Target, the ATP-dependent Clp protease adapter protein ClpS from Alphaproteobacteria: MSDIDTKPQAVERTKTKQPPLYKVILLNDDYTPREFVVVVLKAVFRMTEEQSYRVMMTAHQLGVCVVATYTRDIAESKTTEANDMGRSAGHPLEFSTEPEE

Starting design, a 76-residue minibinder: QSFEELEREFYSEDERENVKKIRQINKQIKKIERRLGGGSKRERIRIMLKAAKMDEESLEKLLEILKALLKALEAQ

Structure prediction before any mutation:
């Protein structure tokens, strides 16, 4: 039996918690139609209709709402996709990312 | 039926008072950002995410701090 402990256990021994996660945050604006916000939340973030209304309503009321949490690259990709949908429709819709912490 | 009616049902009455303070905090930060020659949107986002988790007493203290800051900036 050869080499056992150094490869997989070096990974496990240096293993920290998962890579840093990032929140995607919906920012309220007074111009994007509420129904359009719900469409984006369902299409990009795979939310149910009920979840989408909760997120849209929270952002409307509080100014911001956490939409979801992903690794950095995914959070940035989803944020870009959602923002591009807003721009393509002529709305100032804005999602942003923040570190989870 | 109407959006306003749905808004009312979305939060309990106790939650609605905190929501009002949180909305005021957001407006105050935006005013402060304008006076400073543009905003740090990331800072506002971070403040608002924290405010969403604050109790009523903490929200009132934060709101009073922001009002005092804006007043000081307006006196320049």

The site has two parts. Binder helices 1 and 2 meet a helical face of the target that includes Arg34, Met57, His60, Gln61 and Leu62. Binder helix 3 covers a strand surface where target Ile25, Leu27 and Val64 lie beside the acidic Glu94 and Glu98. All structures and changes in binding described here come from computation, not experiment. Each round mutates the parent, meaning the best binder so far.

Round 1 puts isoleucine in place of Phe10, which rests against target Arg54 and Met57, and leucine in place of Arg23, which hydrogen-bonds to target Gln61. The variant ranks far worse than the parent. It cannot be placed reliably on the target, and the loss of either the ring or the hydrogen bond could be responsible.

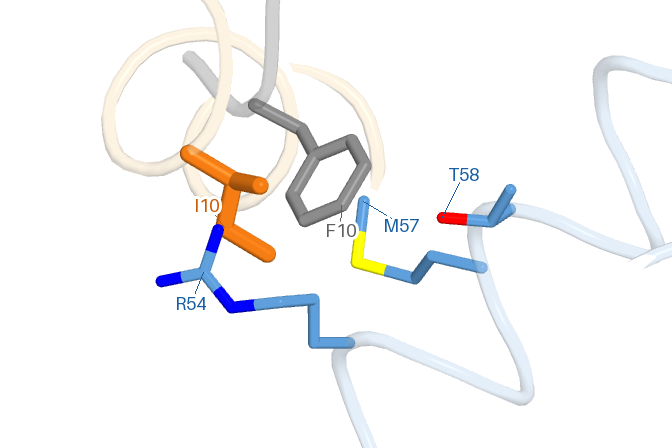
Isoleucine (orange) in place of Phe10 (gray), with target Arg54, Met57 and Thr58 (blue). These views use one predicted model apiece and draw its polar contacts as dashes; only those that persist from model to model count as bonds in the text.

Round 2 tests asparagine in place of Glu7 and serine in place of Tyr11. Both original residues touch target Gln61, and Glu7 also hydrogen-bonds to it and reaches target Met57. This pair ranks lower. Asn7 keeps only the hydrogen bond and Ser11 makes no lasting contact, suggesting that the shorter side chains cover too little surface.

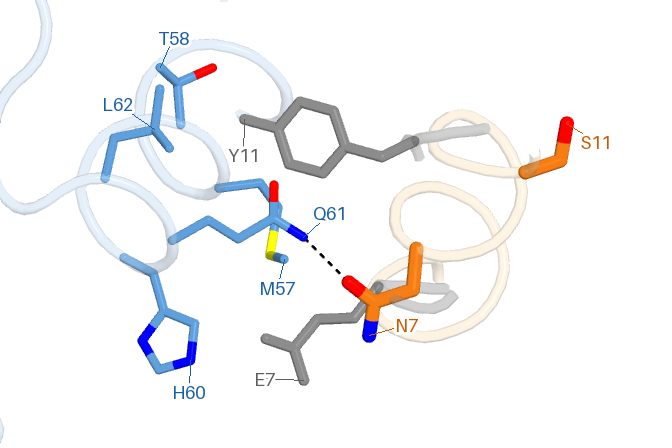
Asparagine and serine in place of Glu7 and Tyr11, near target Met57 and Gln61.

Round 3 brings threonine in place of Leu6, which grazes target Met57, and isoleucine in place of Met48, which lies on target Val64. The design underperforms badly in silico. No dependable binding mode emerges. Both new residues are β-branched and may strain their helices, but their effects cannot be separated.

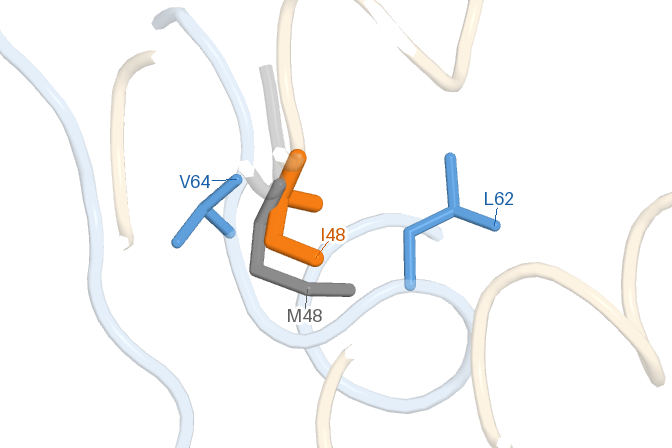
Isoleucine in place of Met48, beside target Leu62 and Val64.

In round 4, methionine stands in place of Phe3, whose ring sits among target Arg34, Met56, Met57 and His60. A weaker binder is expected. Met3 retains all these partners except Met56, but a flexible chain probably fills the space less well than a flat ring.

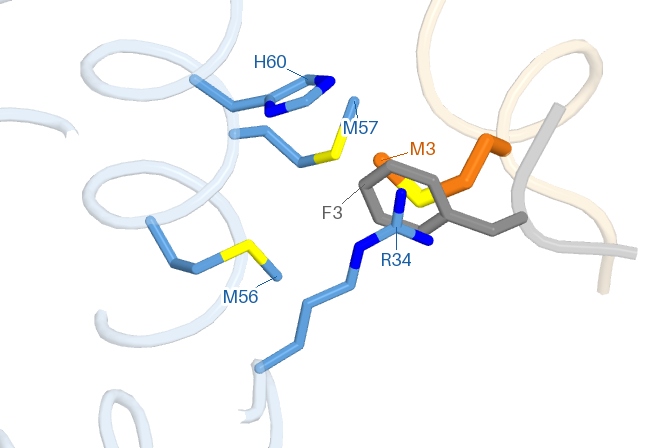
Methionine in place of Phe3, among target Arg34, Met56, Met57 and His60.

Round 5 puts asparagine in place of Lys41 and isoleucine in place of Arg42. Lys41 touches target Leu27 and pairs with target Glu94, while Arg42 bonds to target Glu98 and the Thr97 backbone. The result ranks far lower. Its position on the target is uncertain, plausibly because neutral residues cannot supply the salt bridges.

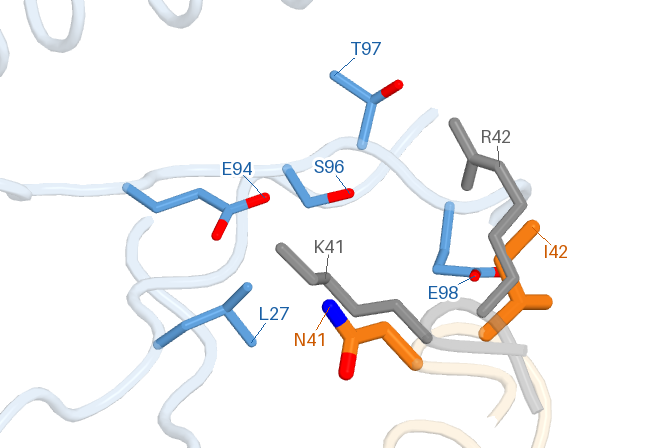
Asparagine and isoleucine in place of Lys41 and Arg42, near target Glu94 and Glu98.

Round 6 tries phenylalanine in place of Glu7, the neighbor of target Met57 and hydrogen-bond partner of target Gln61. It ranks much worse. Phe7 touches only Gln61, without the bond, so this position may need a polar group.

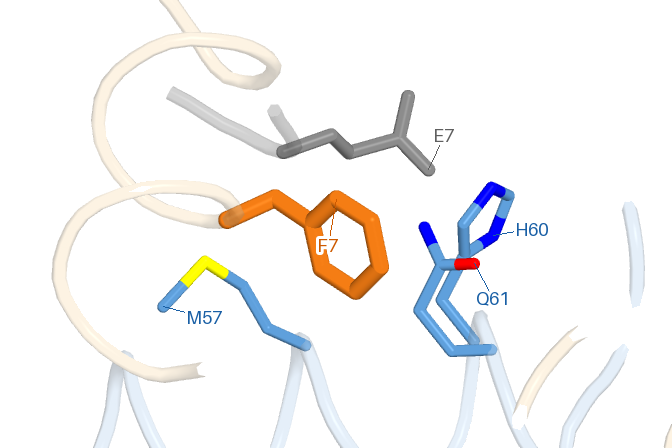
Phenylalanine in place of Glu7, with target Met57, His60 and Gln61.

Round 7 has phenylalanine in place of Tyr11, a loop residue lying against target Gln61. The mutant outperforms the parent in silico and replaces it. Phe11 reaches target Leu62 as well as Gln61; removing the hydroxyl likely suits the ring to this nonpolar neighbor.

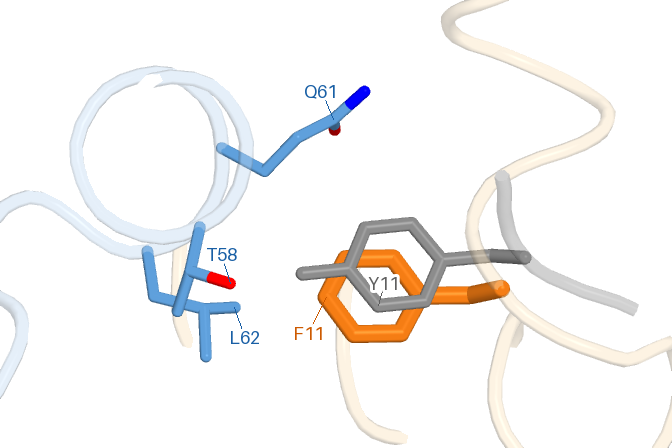
Phenylalanine in place of Tyr11, with target Thr58, Gln61 and Leu62.

Round 8 returns to methionine in place of Phe3, which now contacts target Arg34, Met57 and His60. Again the mutation ranks lower. Met3 trades target His60 for Tyr53 and Met56, which suggests that extra neighbors do not make up for the aromatic shape.

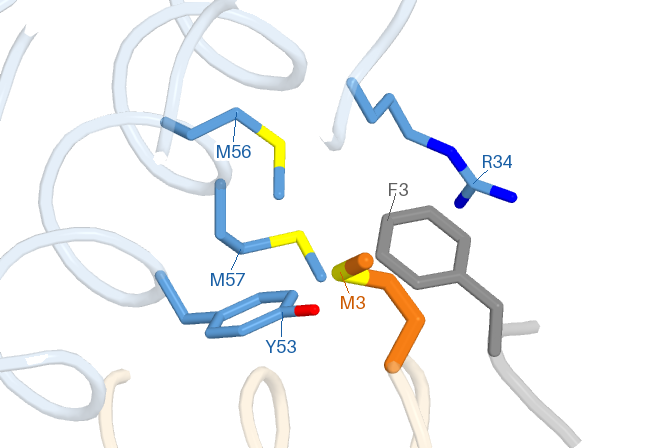
Methionine in place of Phe3, with the parent overlaid on the new pose, near target Arg34, Tyr53, Met56 and Met57.

Round 9 sets leucine in place of Glu56, a helix 4 residue with no stable hold on the target. The variant is expected to be a much weaker binder. Leu56 also stays off the target, and although binder Phe11 loses target Leu62, the contacts do not readily explain so large a drop.

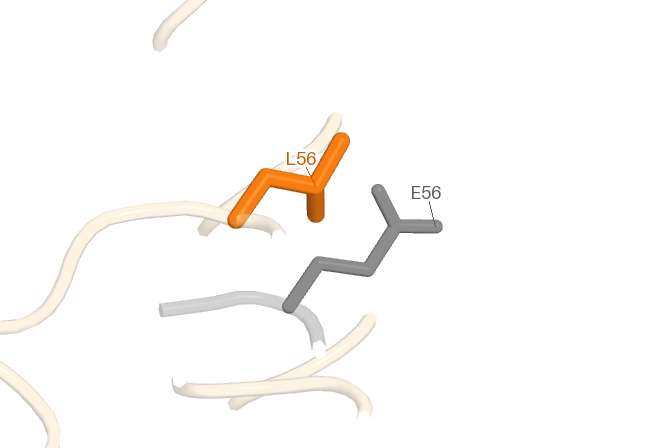
Leucine in place of Glu56, with no target residue close enough to draw.

Round 10 combines phenylalanine in place of Asn26, which only brushes target Gly63, with leucine in place of Lys41, the partner of target Leu27 and Glu94. The combination ranks far worse. The complex is not modelled with confidence; the lost charge, the added bulk or both may be the cause.

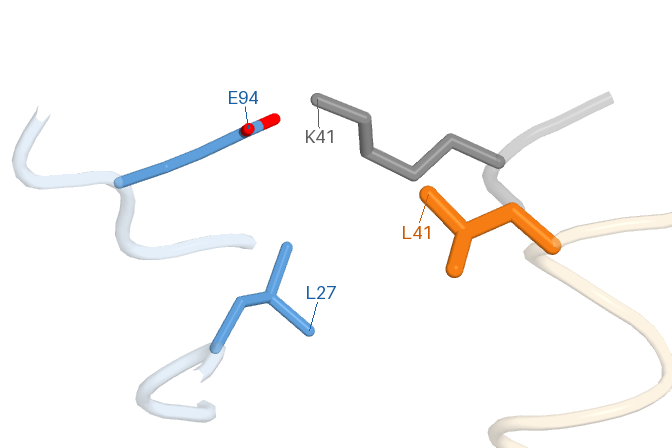
Leucine in place of Lys41, beside target Leu27 and Glu94.

Round 11 uses glycine in place of Phe10, which covers target Arg54, Met57 and Thr58, and isoleucine in place of Leu49, which covers target Ile25 and Val64. This design ranks much lower. Gly10 has no persistent contact and Ile49 keeps only Ile25, so thinner packing on both surfaces is a likely cause.

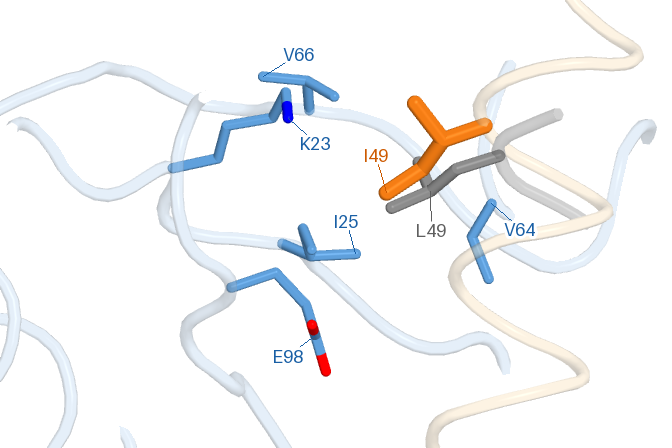
Isoleucine in place of Leu49, near target Ile25, Val64 and Val66.

Round 12 introduces aspartate in place of Phe3, next to target Arg34, Met57 and His60, and tryptophan in place of Ile45, next to target Ile25 and Leu27. In silico, it underperforms by a wide margin. Asp3 forms a salt bridge with target Arg34 and a hydrogen bond with His60, Trp45 meets target Leu27 and Ser96, and the binder shifts. Polar bonds may not compensate for the ring, or tryptophan may be too large.

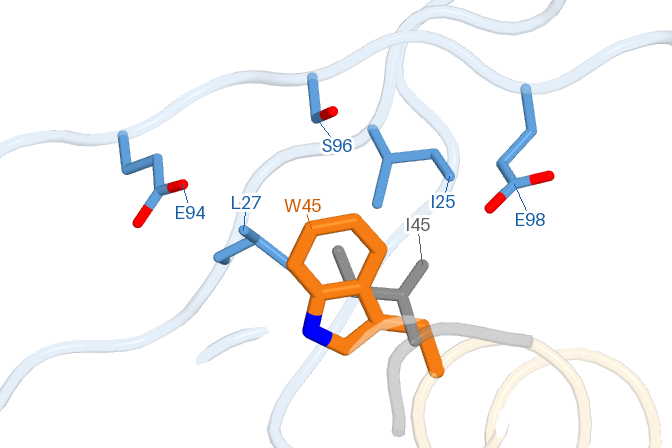
Tryptophan in place of Ile45, near target Ile25, Leu27 and Ser96.

Round 13 puts leucine in place of Ile45 and arginine in place of Leu49, which together cover target Ile25, Leu27 and Val64. Far weaker binding is predicted. No trustworthy arrangement is found. A charge on this hydrophobic patch is probably costly, though the new shape at position 45 may also matter.

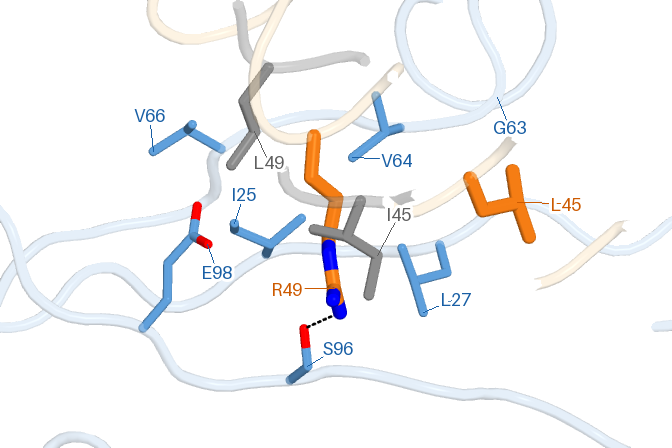
Leucine and arginine in place of Ile45 and Leu49, over target Ile25, Leu27 and Val64.

Round 14 tests proline in place of Glu13, which has no lasting target contact. The two designs rank about equally, and the parent stays. Pro13 likewise lies off the interface, and proline is perhaps tolerated because it falls at the start of helix 2.

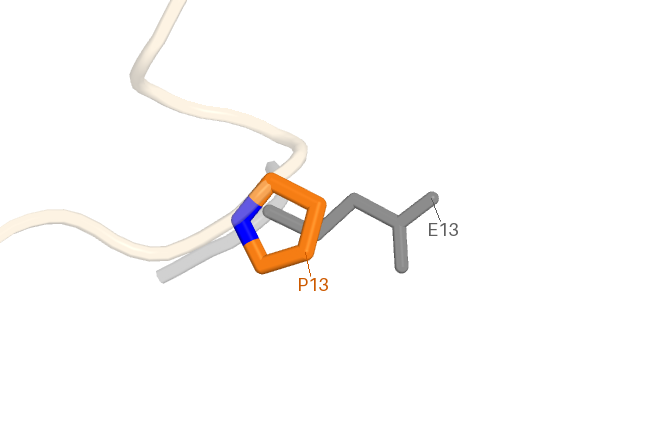
Proline in place of Glu13, with no target residue near enough to show.

Round 15 pairs methionine in place of Phe10, on target Arg54, Met57 and Thr58, with glutamate in place of Gly38, a loop residue off the interface. The variant ranks higher and becomes the parent. Met10 keeps the same partners, Glu38 finds none, and binder Leu6 settles onto target Tyr53 and Met57, while binder Phe3 and Glu7 lose target His60. Flexible methionine may let helix 1 reseat, but neither mutation can be credited alone.

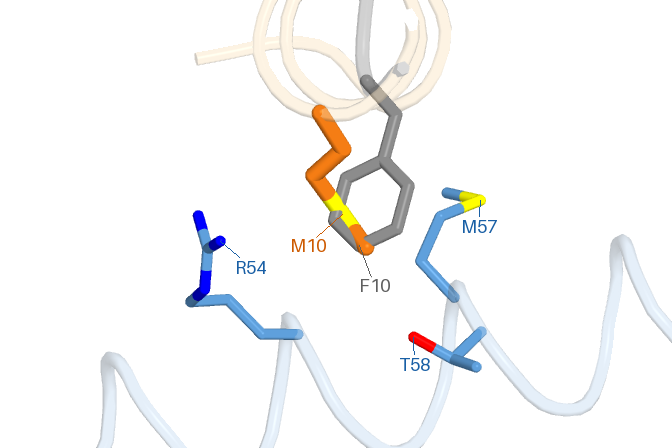
Methionine in place of Phe10, against target Arg54, Met57 and Thr58.

Round 16 has phenylalanine in place of Glu7, now touching just target Gln61, and proline in place of Ala52, which skims target Leu62. It ranks far below the parent. Its placement is unreliable. Phe7 was already unfavorable alone, and proline may additionally distort helix 3.

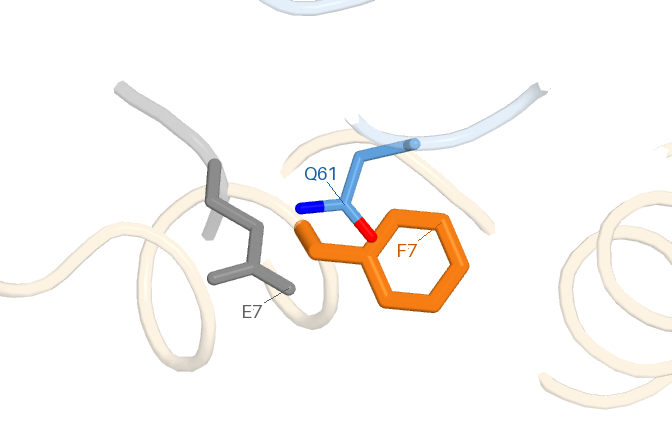
Phenylalanine in place of Glu7, beside target Gln61.

Round 17 tries leucine in place of Phe11, which now rests only on target Gln61, and lysine in place of Arg42, which engages target Thr97 and Glu98. The pair ranks much worse. Leu11 still touches Gln61, and Lys42 keeps the polar bonds and adds one to target Ser96, but helix 1 loses packing against target Tyr53 and Arg54. Side-chain shape may therefore matter at one or both positions.

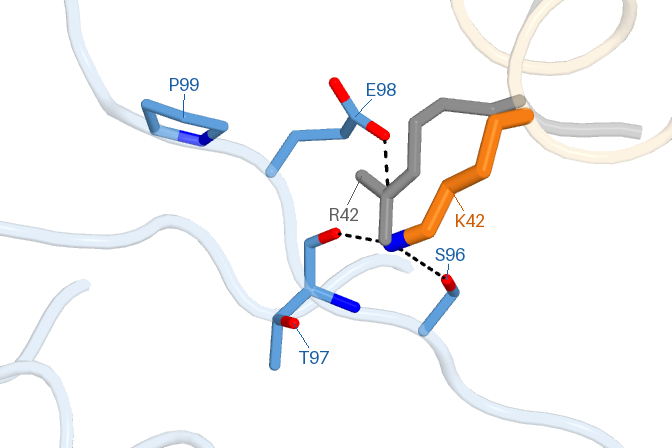
Lysine in place of Arg42, near target Ser96, Thr97 and Glu98.

Round 18 brings tyrosine in place of Glu7, against target Gln61, and glycine in place of Ser40, a loop residue without a steady target partner. This design is expected to be a stronger binder, and both mutations are carried forward. Tyr7 spans target Met57 and Gln61, and binder Phe3 regains target His60. The gain could come from broader packing, from a more accommodating loop, or from both.

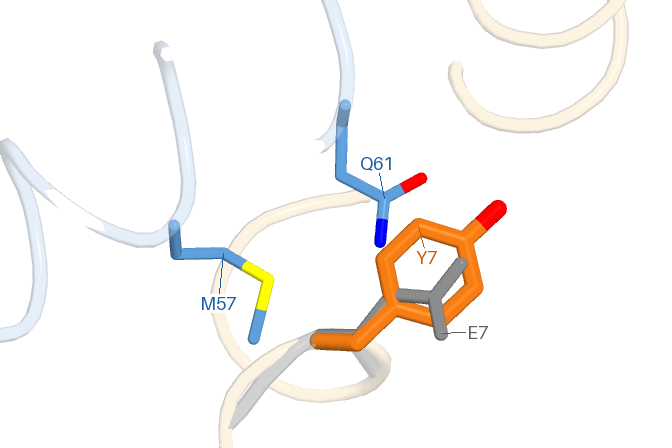
Tyrosine in place of Glu7, with target Met57 and Gln61.

Round 19 puts phenylalanine in place of Tyr7, which lies across target Met57 and Gln61. The mutant ranks far lower. Phe7 touches the same residues, so its contacts do not explain the loss. The hydroxyl appears important, consistent with a need for polarity here, although no hydrogen bond from Tyr7 to the target is seen.

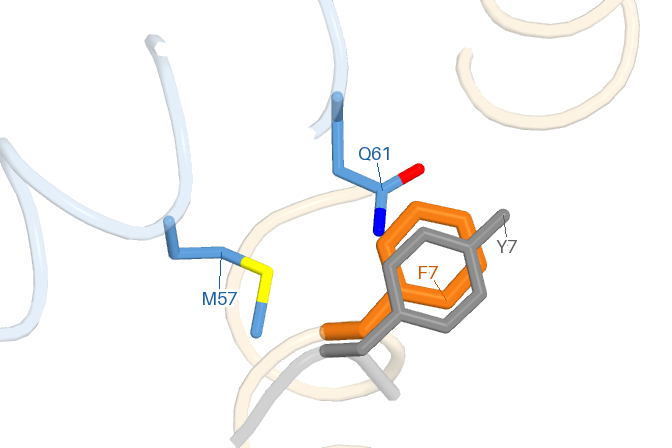
Phenylalanine in place of Tyr7, with target Met57 and Gln61.

The best design is that of round 18, carrying Tyr7, Met10, Phe11, Glu38 and Gly40. It ranks far better than the starting design, and its interface is predicted with confidence.

Final design: QSFEELYREMFSEDERENVKKIRQINKQIKKIERRLGEGGKRERIRIMLKAAKMDEESLEKLLEILKALLKALEAQ

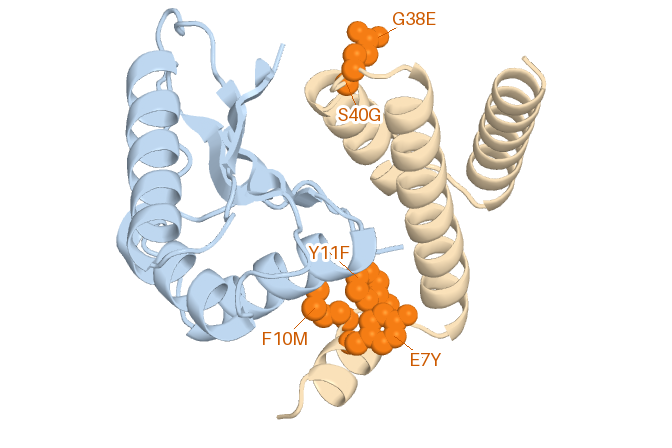
The final complex, with the target pale blue, the binder pale orange and the side chains that differ from the start as orange spheres.

On the target's helical face, the predictions favor broad packing around Met57, Gln61 and Leu62. In the binder, this means phenylalanine rather than methionine at position 3, phenylalanine rather than tyrosine at 11, and a large hydrophobic residue, methionine or phenylalanine, at 10. Position 7 does best with a long side chain ending in a polar group, tyrosine or glutamate, and poorly with phenylalanine. Binder Arg23 supplies a hydrogen bond to target Gln61.

On the strand surface, the favored designs keep binder Ile45, Met48 and Leu49 over target Ile25, Leu27 and Val64, with binder Lys41, Arg42 and Arg46 pairing with target Glu94 and Glu98. Support here comes only from modelled contacts and double mutations. Within that limit, the predictions argue against removing the positive charges, or reshaping or charging the hydrophobic patch. They also disfavor leucine in place of binder Glu56, a reminder that residues outside the interface are not always free to change.